The target is a DUF1476 domain-containing protein from Bartonella.

Target sequence, possibly a single domain: MDGMKERADAFEQKYMIDEELRFKANALSNRMIGLWAADRLGKTGEAANEYAKEVVNASFQRSNEEAVVQKIVHDFHASNVEIDESKLRNKMAQLLREAIERVKNS

Starting nanobody, numbered sequentially along the chain: EVQLQASGGGLVQPGGSLRLSCAASGIISSILFTSWYRQAPGKQREVVATISDLGDTNYQDSVEGRFTISRDMAKNTVYLQMNSLKPEDTAVYFCNAILDSPNLVGYWGQGTQVTVSS

Computed backbone of the complex, before any changes:
Amino acid sequence: MDGMKERADAFEQKYMIDEELRFKANALSNRMIGLWAADRLGKTGEAANEYAKEVVNASFQRSNEEAVVQKIVHDFHASNVEIDESKLRNKMAQLLREAIERVKNS
Amino acid sequence: EVQLQASGGGLVQPGGSLRLSCAASGIISSILFTSWYRQAPGKQREVVATISDLGDTNYQDSVEGRFTISRDMAKNTVYLQMNSLKPEDTAVYFCNAILDSPNLVGYWGQGTQVTVSS
Repeated sequence: MDGMKERADAFEQKYMIDEELRFKANALSNRMIGLWAADRLGKTGEAANEYAKEVVNASFQRSNEEAVVQKIVHDFHASNVEIDESKLRNKMAQLLREAIERVKNS
Repeated sequence: EVQLQASGGGLVQPGGSLRLSCAASGIISSILFTSWYRQAPGKQREVVATISDLGDTNYQDSVEGRFTISRDMAKNTVYLQMNSLKPEDTAVYFCNAILDSPNLVGYWGQGTQVTVSS
């Protein structure tokens, strides 16, 4: 299970009850942050999709949020792109909330 | 669209083993990852194991060490090897494939029953 229970939002409590919705929302949010990062790395088309896939795959680690953060930070540094880790984490939280809404309304 | 065919369920004694298969066909684009879910009577469907197209895996804590998910790329088939089965593993098992798409479009197979009982 991930760290979703640390978000004391009533919607997130209902979401945690339904593991299928939680899994899809987590996967979707990680794809969304991967595409966001790919754009900042100057990737387009298939390259952006491949990068987003790498980010989703990183989320399969035991500490999945940390694995995603460390991958993106590492890749930005390797490409000489500035990254603020705190802003990245905030963006990830925003995109998780968006992903939950998309999965709930699909 | 993608069709998924799940098979391999059955009745086994506690401690036994089964191997589930999920064969994919149809309009096959890049599958991002394939998951096995299970649903016991009166319970919500839960994810059991996932394998990505890069080979990374994730397992529910209750099955880690006993279940192994793997993929045969040539056959477009994902397997779930279930060892040391317990009565608590009794459920209908479903496979699910998520495509590499903007909204992670997903497809479900029909279920296969696994019953662990003496």

Every structure and every effect on binding described here comes from computation rather than experiment.

The model suggests that the first candidate, S52D+D56E, leaves affinity far lower than that of the starting design. In the binder's CDR2, Ser52 donates or accepts a hydrogen bond with target Asn57 and rests against target Phe60, while Asp56 only grazes that region. The variant cannot be placed reliably. A charge beside the aromatic ring may be costly, but the two swaps cannot be judged separately.

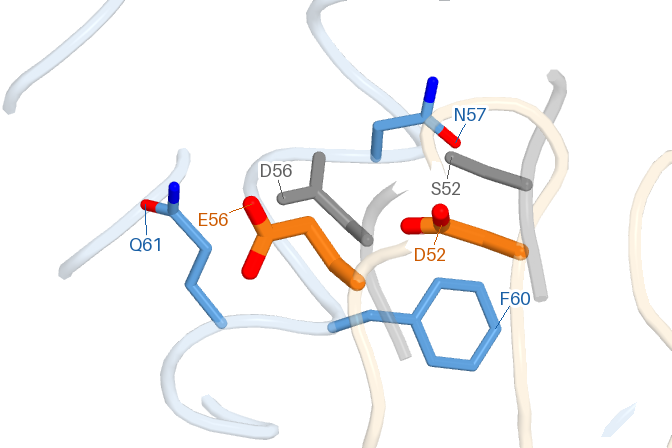
S52D+D56E near target Asn57, Phe60 and Gln61, with old side chains in gray, new ones in orange and target residues in blue. Only one of the repeated predictions is pictured each time, with dashes for its possible hydrogen bonds; the discussion ignores those that don't recur across predictions.

L32A+S35T, in CDR1, appears to impair predicted binding. Binder Leu32 lies against target Lys53, whereas Ser35 hardly reaches target Phe23. Alanine would give up most of the leucine's nonpolar surface, although the pose becomes uncertain and the threonine may share the blame.

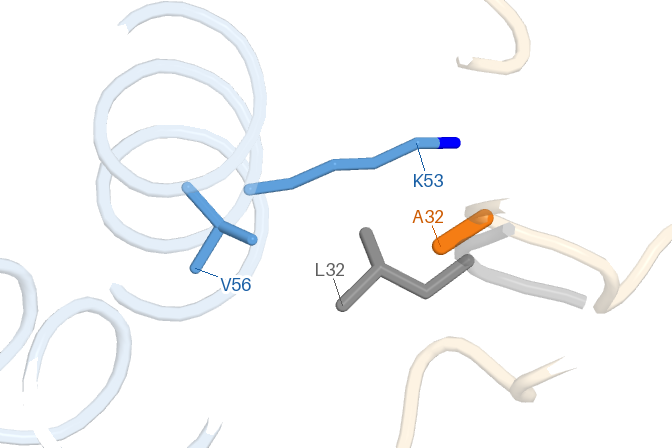
L32A beside target Lys53 and Val56.

Following L104D, the modelled complex shows impaired binding. Leu104, in the binder's CDR3, nestles against target Ala27, Leu28 and Arg31, and the aspartate variant has no dependable pose. Despite the nearby arginine, a carboxylate is probably a poor substitute for a leucine covering a largely hydrophobic patch.

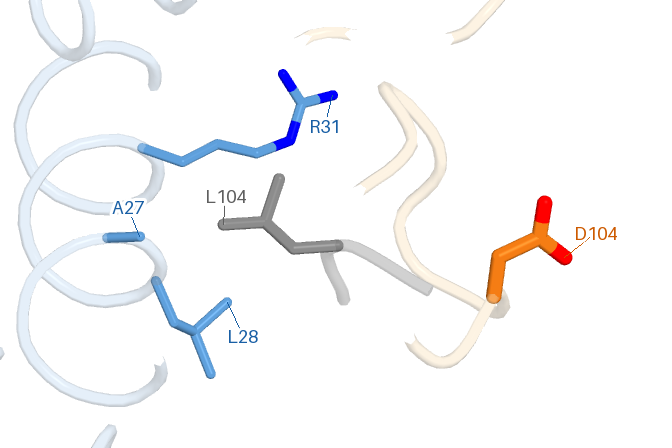
L104D laid onto the earlier design's pose, with target Ala27, Leu28 and Arg31.

F33L+I98L, in CDR1 and CDR3, strongly favors predicted binding. At binder position 33, leucine keeps the phenylalanine's contacts with target Phe23, Val56 and Phe60, giving up Ala27. Binder Ile98 has no consistent partner, but Leu98 reaches Phe23. Backbone hydrogen bonds also appear from binder Pro102 to target Arg102 and from binder Leu104 to target Lys24, while binder Gln44 leaves target Ile17. The leucines may let CDR3 settle more closely, though neither can be credited alone. This candidate becomes the best design so far, and both swaps are carried forward.

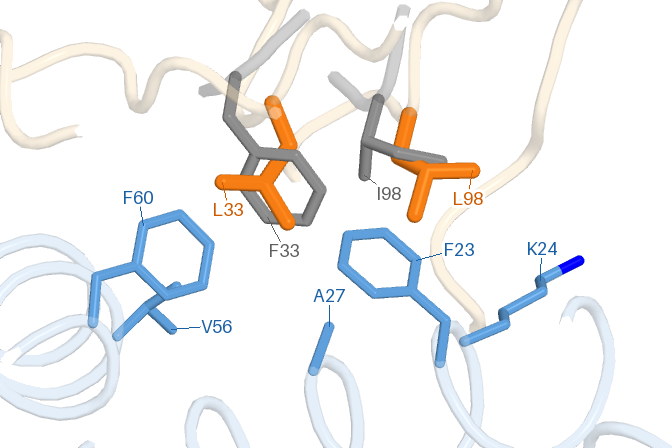
F33L+I98L among target Phe23, Lys24, Ala27, Val56 and Phe60.

Variant P102E brings a large loss of predicted affinity. The backbone hydrogen bond from binder Pro102 to target Arg102 disappears, as does that from binder Leu104 to target Lys24. Glutamate might be expected to pair with target Arg31 or Arg102, yet it only brushes them. Proline's rigid ring may be holding CDR3 in a useful shape.

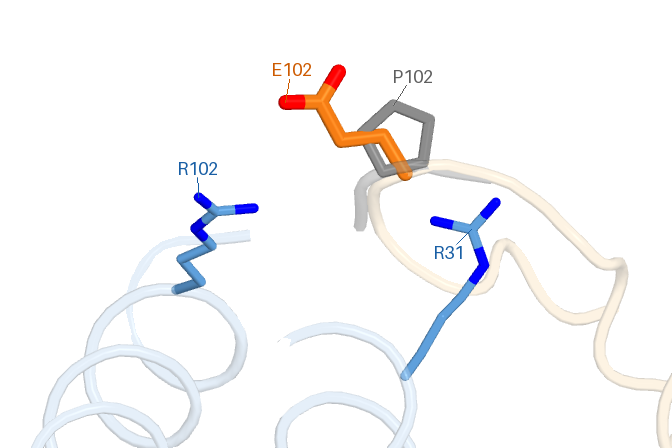
P102E with target Arg31 and Arg102.

The model suggests that L33Q leaves affinity far lower than in the best design so far. Binder Leu33 sits among target Phe23, Val56 and Phe60, and with glutamine no trustworthy pose emerges. The side chains are similar in size, so the likely cost is burying a polar amide among groups that cannot satisfy its hydrogen bonds.

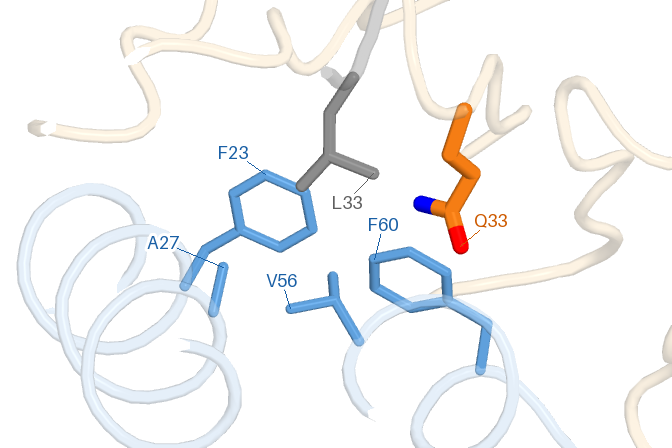
L33Q with target Phe23, Ala27, Val56 and Phe60.

D53N, in CDR2, appears to have little effect on predicted binding. Binder Asp53 forms a salt bridge with target Lys53, whereas the neutral asparagine hydrogen-bonds to target Asn57. Meanwhile binder Asp100 pairs with the lysine, and binder Leu98 gains contact with target Lys24. These changes plausibly offset the lost bridge, and the swap is not kept.

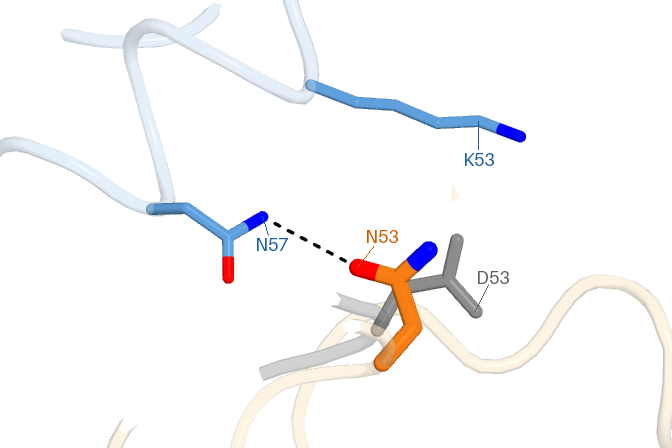
D53N with target Lys53 and Asn57.

Following S52Y, the complex shows weaker predicted binding. The binder's serine hydrogen-bonds to target Asn57 and touches Phe60. Tyrosine instead bonds to the backbone of target Lys53 and spreads across Lys53, Val56, Asn57 and Phe60. Wider contact does not help here, perhaps because the ring is too bulky for a site that suits a small polar group.

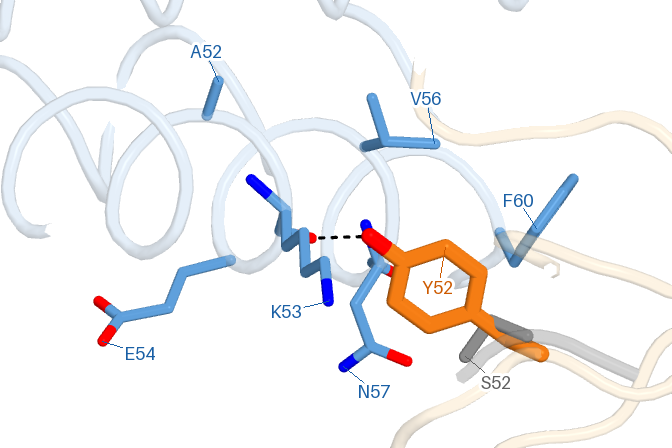
S52Y with target Lys53, Val56, Asn57 and Phe60.

T57F+L98W strongly disfavors binding in the model. Thr57, in the binder's CDR2, has only a glancing contact with target Phe60, and binder Leu98 leans on target Phe23. With both enlarged to aromatics, the binder finds no convincing placement. Crowding is a reasonable guess, but either ring could be responsible.

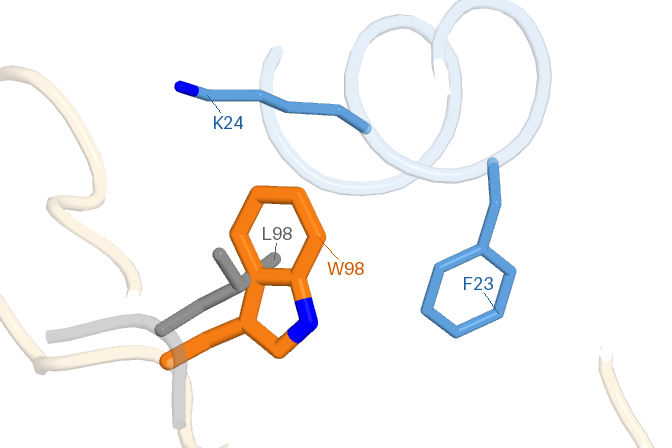
L98W beside target Phe23 and Lys24.

For L32I, the prediction is a loss of affinity. Binder Leu32 contacts target Lys53 and Val56, but isoleucine meets target Arg31 in a shifted pose. Binder Thr50 loses target Phe60, and binder Ser52 loses its hydrogen bond to Asn57. Binder Glu46 also moves away from the like charge of target Glu19, evidently without enough benefit. Hydrophobicity is unchanged, which points to side-chain shape as the cause.

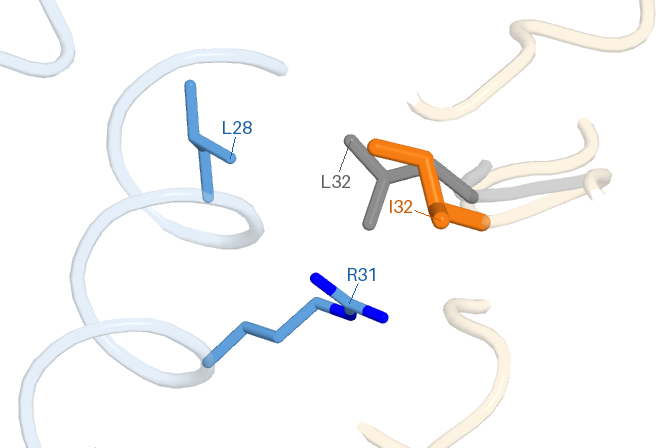
L32I with target Leu28 and Arg31, the old binder laid onto the new pose.

The model suggests that P102S leaves affinity much lower than before. Serine preserves the backbone hydrogen bond that binder Pro102 makes to target Arg102, so the contacts do not explain the drop. As with glutamate, the loop may miss the conformational restraint of proline.

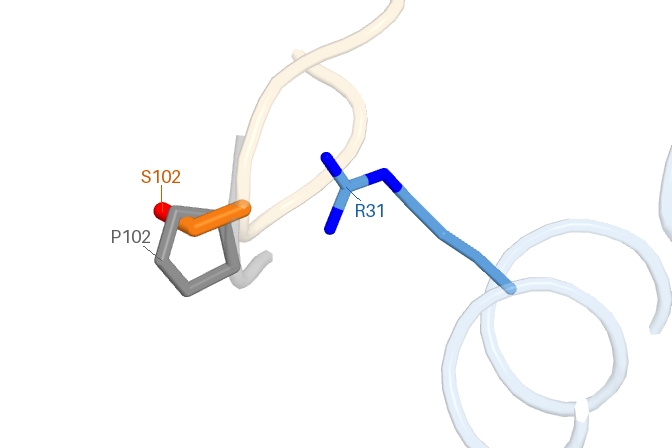
P102S near target Arg31.

N58R, in CDR2, appears to improve predicted binding. In the best design so far, binder Asn58 only skims target Phe60. The longer arginine lies against that ring and hydrogen-bonds to the backbone of target Ser59, a combination that suits its aliphatic stem and polar tip. Binder Gln44 regains target Ile17, while binder Val47 loses Phe23. The swap joins the two leucines in the new best design so far.

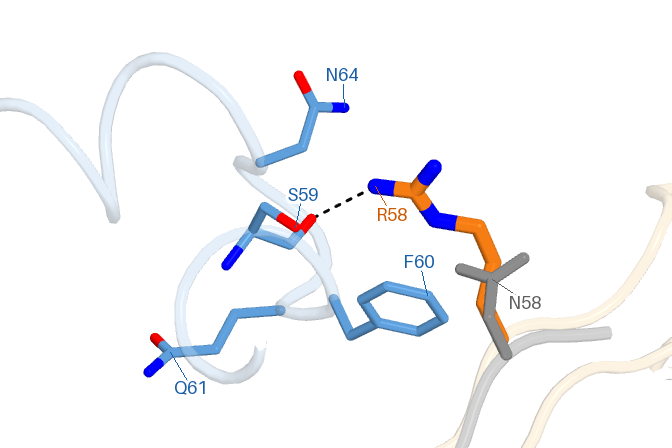
N58R with target Ser59, Phe60, Gln61 and Asn64.

Following S52N+P102Y, the modelled complex shows impaired binding. Binder Asn52 keeps the serine's hydrogen bond to target Asn57 and adds contact with Phe60. Binder Tyr102 bonds to and lies along target Arg102, which proline only grazes in this design. Further hydrogen bonds join binder Asp53 to Asn57 and binder Asn103 to Arg102, although binder Trp108 loses one to target Glu20. These mostly added contacts do not account for the decline. Removing proline could contribute, but neither swap is isolated.

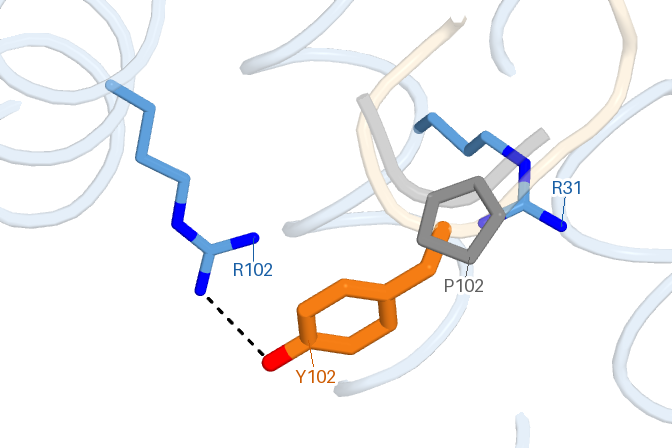
P102Y with target Arg31 and Arg102.

L104I, within the CDR3 binding surface, strongly disfavors predicted binding. Binder Leu104 covers target Ala27 and Leu28, whereas isoleucine touches Leu28 and Arg31 and leaves Ala27. That is a modest change for so large a penalty. Branching next to the backbone may spoil the fit or alter the loop's preferred shape.

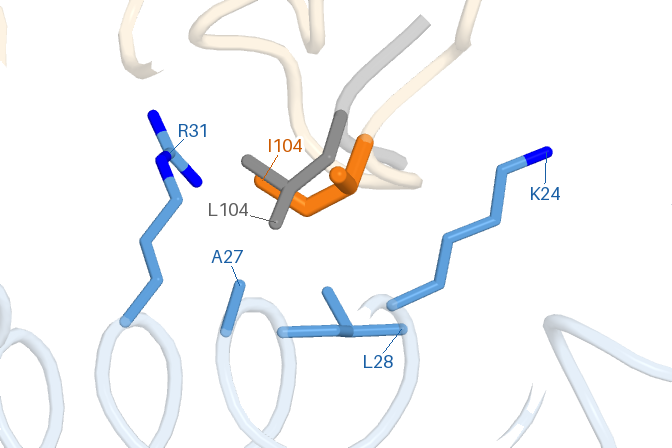
L104I with target Lys24, Ala27, Leu28 and Arg31.

Variant S101T is roughly level with the best design so far in predicted affinity. In CDR3, binder Ser101 is only loosely near target Arg31, while threonine makes a backbone hydrogen bond to it. Binder Asn103 gains a hydrogen bond to target Arg102, and binder Trp108 loses its bond to target Glu20. The extra methyl group seems tolerated without net benefit, and serine stays.

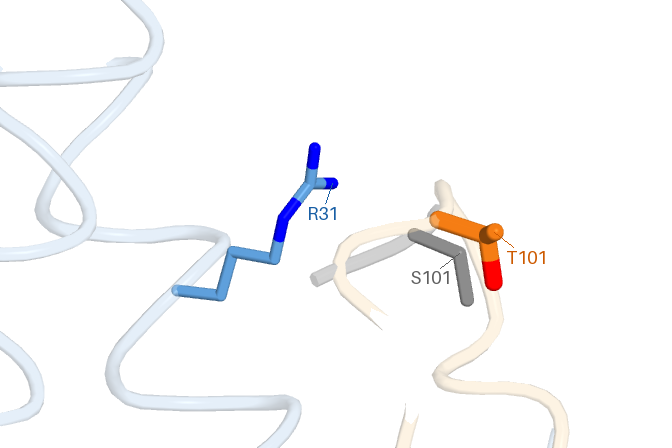
S101T beside target Arg31.

The model suggests that L32G leaves affinity lower than before. Binder Leu32 rests on target Val56, and glycine retains no lasting contact. The losses extend to binder Gln44 against target Ile17 and to the hydrogen bonds from binder Arg58 to target Ser59 and binder Trp108 to target Glu20. Together with the isoleucine result, this suggests that leucine helps seat the whole binder.

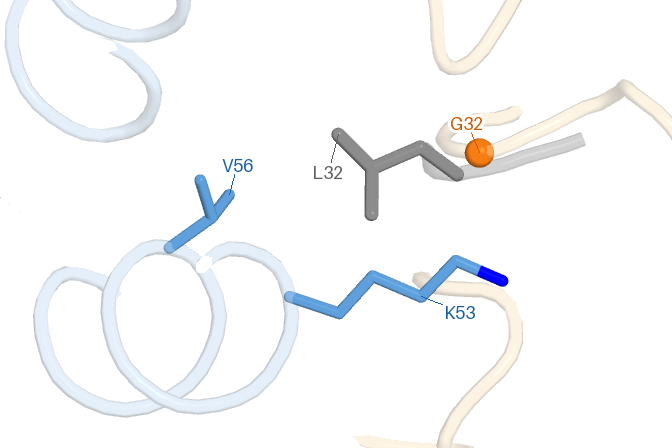
L32G with target Lys53 and Val56.

L104Y appears to impair predicted binding severely. The binder's leucine covers target Ala27 and Leu28, while tyrosine keeps Leu28 but otherwise reaches toward target Lys24 and Val103. Binder Leu98 loses target Phe23, and framework Val47 loses its backbone hydrogen bond to target Glu19, from which binder Glu46 also withdraws. The larger ring probably cannot be accommodated without disturbing distant parts of the interface.

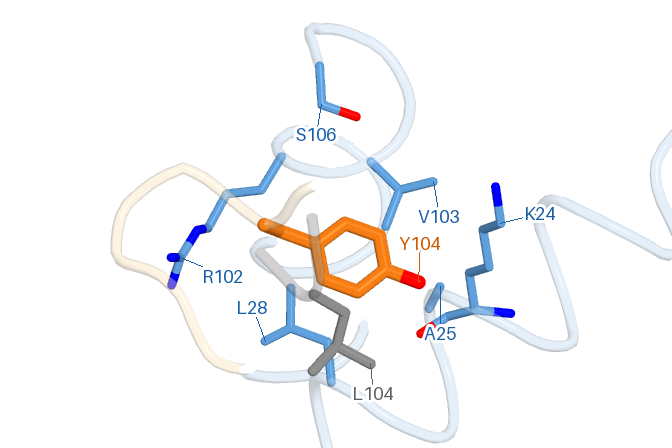
L104Y with target Lys24, Leu28, Arg102 and Val103, the old binder laid onto the new pose.

Following D56A, the complex shows improved predicted binding. Asp56, in the binder's CDR2, makes only marginal contact with target Asn57 and Phe60. Alanine fits against Asn57 and forms a backbone hydrogen bond to it. Removing an unpaired charge may let the loop approach more closely, a reading consistent with the poor result of the earlier pair that placed glutamate here. This candidate becomes the best design so far.

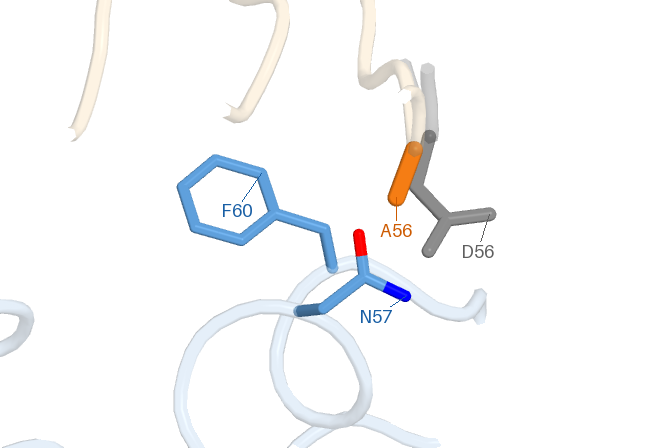
D56A with target Asn57 and Phe60.

L104F strongly disfavors binding in the model. Phenylalanine retains the contacts of binder Leu104 with target Ala27 and Leu28, but not its backbone hydrogen bond to Lys24. Binder Leu98 loses target Phe23, and binder Ser101 loses its backbone bond to Arg31, although binder Asp100 gains contact with that arginine. As with tyrosine, the ring seems to displace neighboring parts of CDR3, and the swap is not kept.

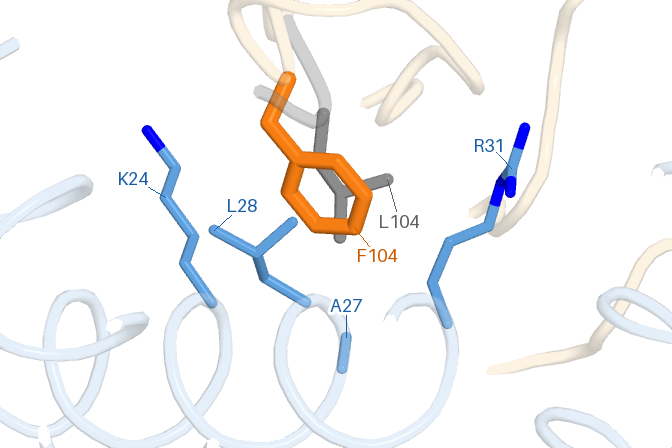
L104F with target Lys24, Ala27, Leu28 and Arg31.

The best design overall is F33L+D56A+N58R+I98L, which has a confidently modelled interface and far better predicted binding than the starting nanobody.

Final sequence: EVQLQASGGGLVQPGGSLRLSCAASGIISSILLTSWYRQAPGKQREVVATISDLGATRYQDSVEGRFTISRDMAKNTVYLQMNSLKPEDTAVYFCNALLDSPNLVGYWGQGTQVTVSS

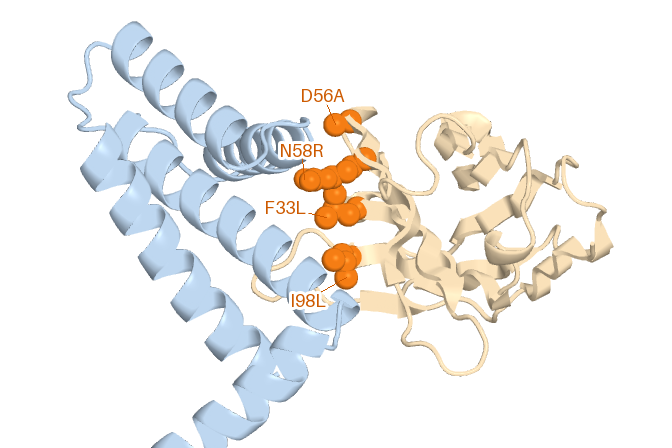
The whole final complex, with the target in pale blue, the binder in pale orange and the side chains that differ from the start as orange spheres.

The predictions favor a binder that covers this target's helical, nonpolar surface with closely fitting aliphatic side chains. Binder Leu33, Thr50 and Leu98 gather on the patch formed by target Phe23, Val56 and Phe60, with binder Leu32 beside them on Lys53 and Val56, and binder Leu104 covers target Ala27 and Leu28. Leucine is preferred to every alternative tried at positions 32 and 104, even isoleucine. The leucines at 33 and 98 are supported as a pair.

Around this core, the predictions favor a small polar serine at binder position 52 and an uncharged alanine at 56, both engaging target Asn57, and an arginine at 58 long enough to lie against target Phe60. Proline is favored at binder position 102, probably for shaping a loop whose backbone bonds to target Lys24, Arg31 and Arg102. Binder Asp53 and Asp100 complement target Lys53 and Arg31, though position 53 tolerates asparagine, just as 101 tolerates threonine.

The swaps to avoid, by these predictions, are those that put polar or charged groups on the hydrophobic patches, place aromatic rings at binder positions 52 or 104, shrink Leu32 or replace Pro102. Additional contacts are no guarantee of better computed binding, and the fit of each side chain seems to matter more.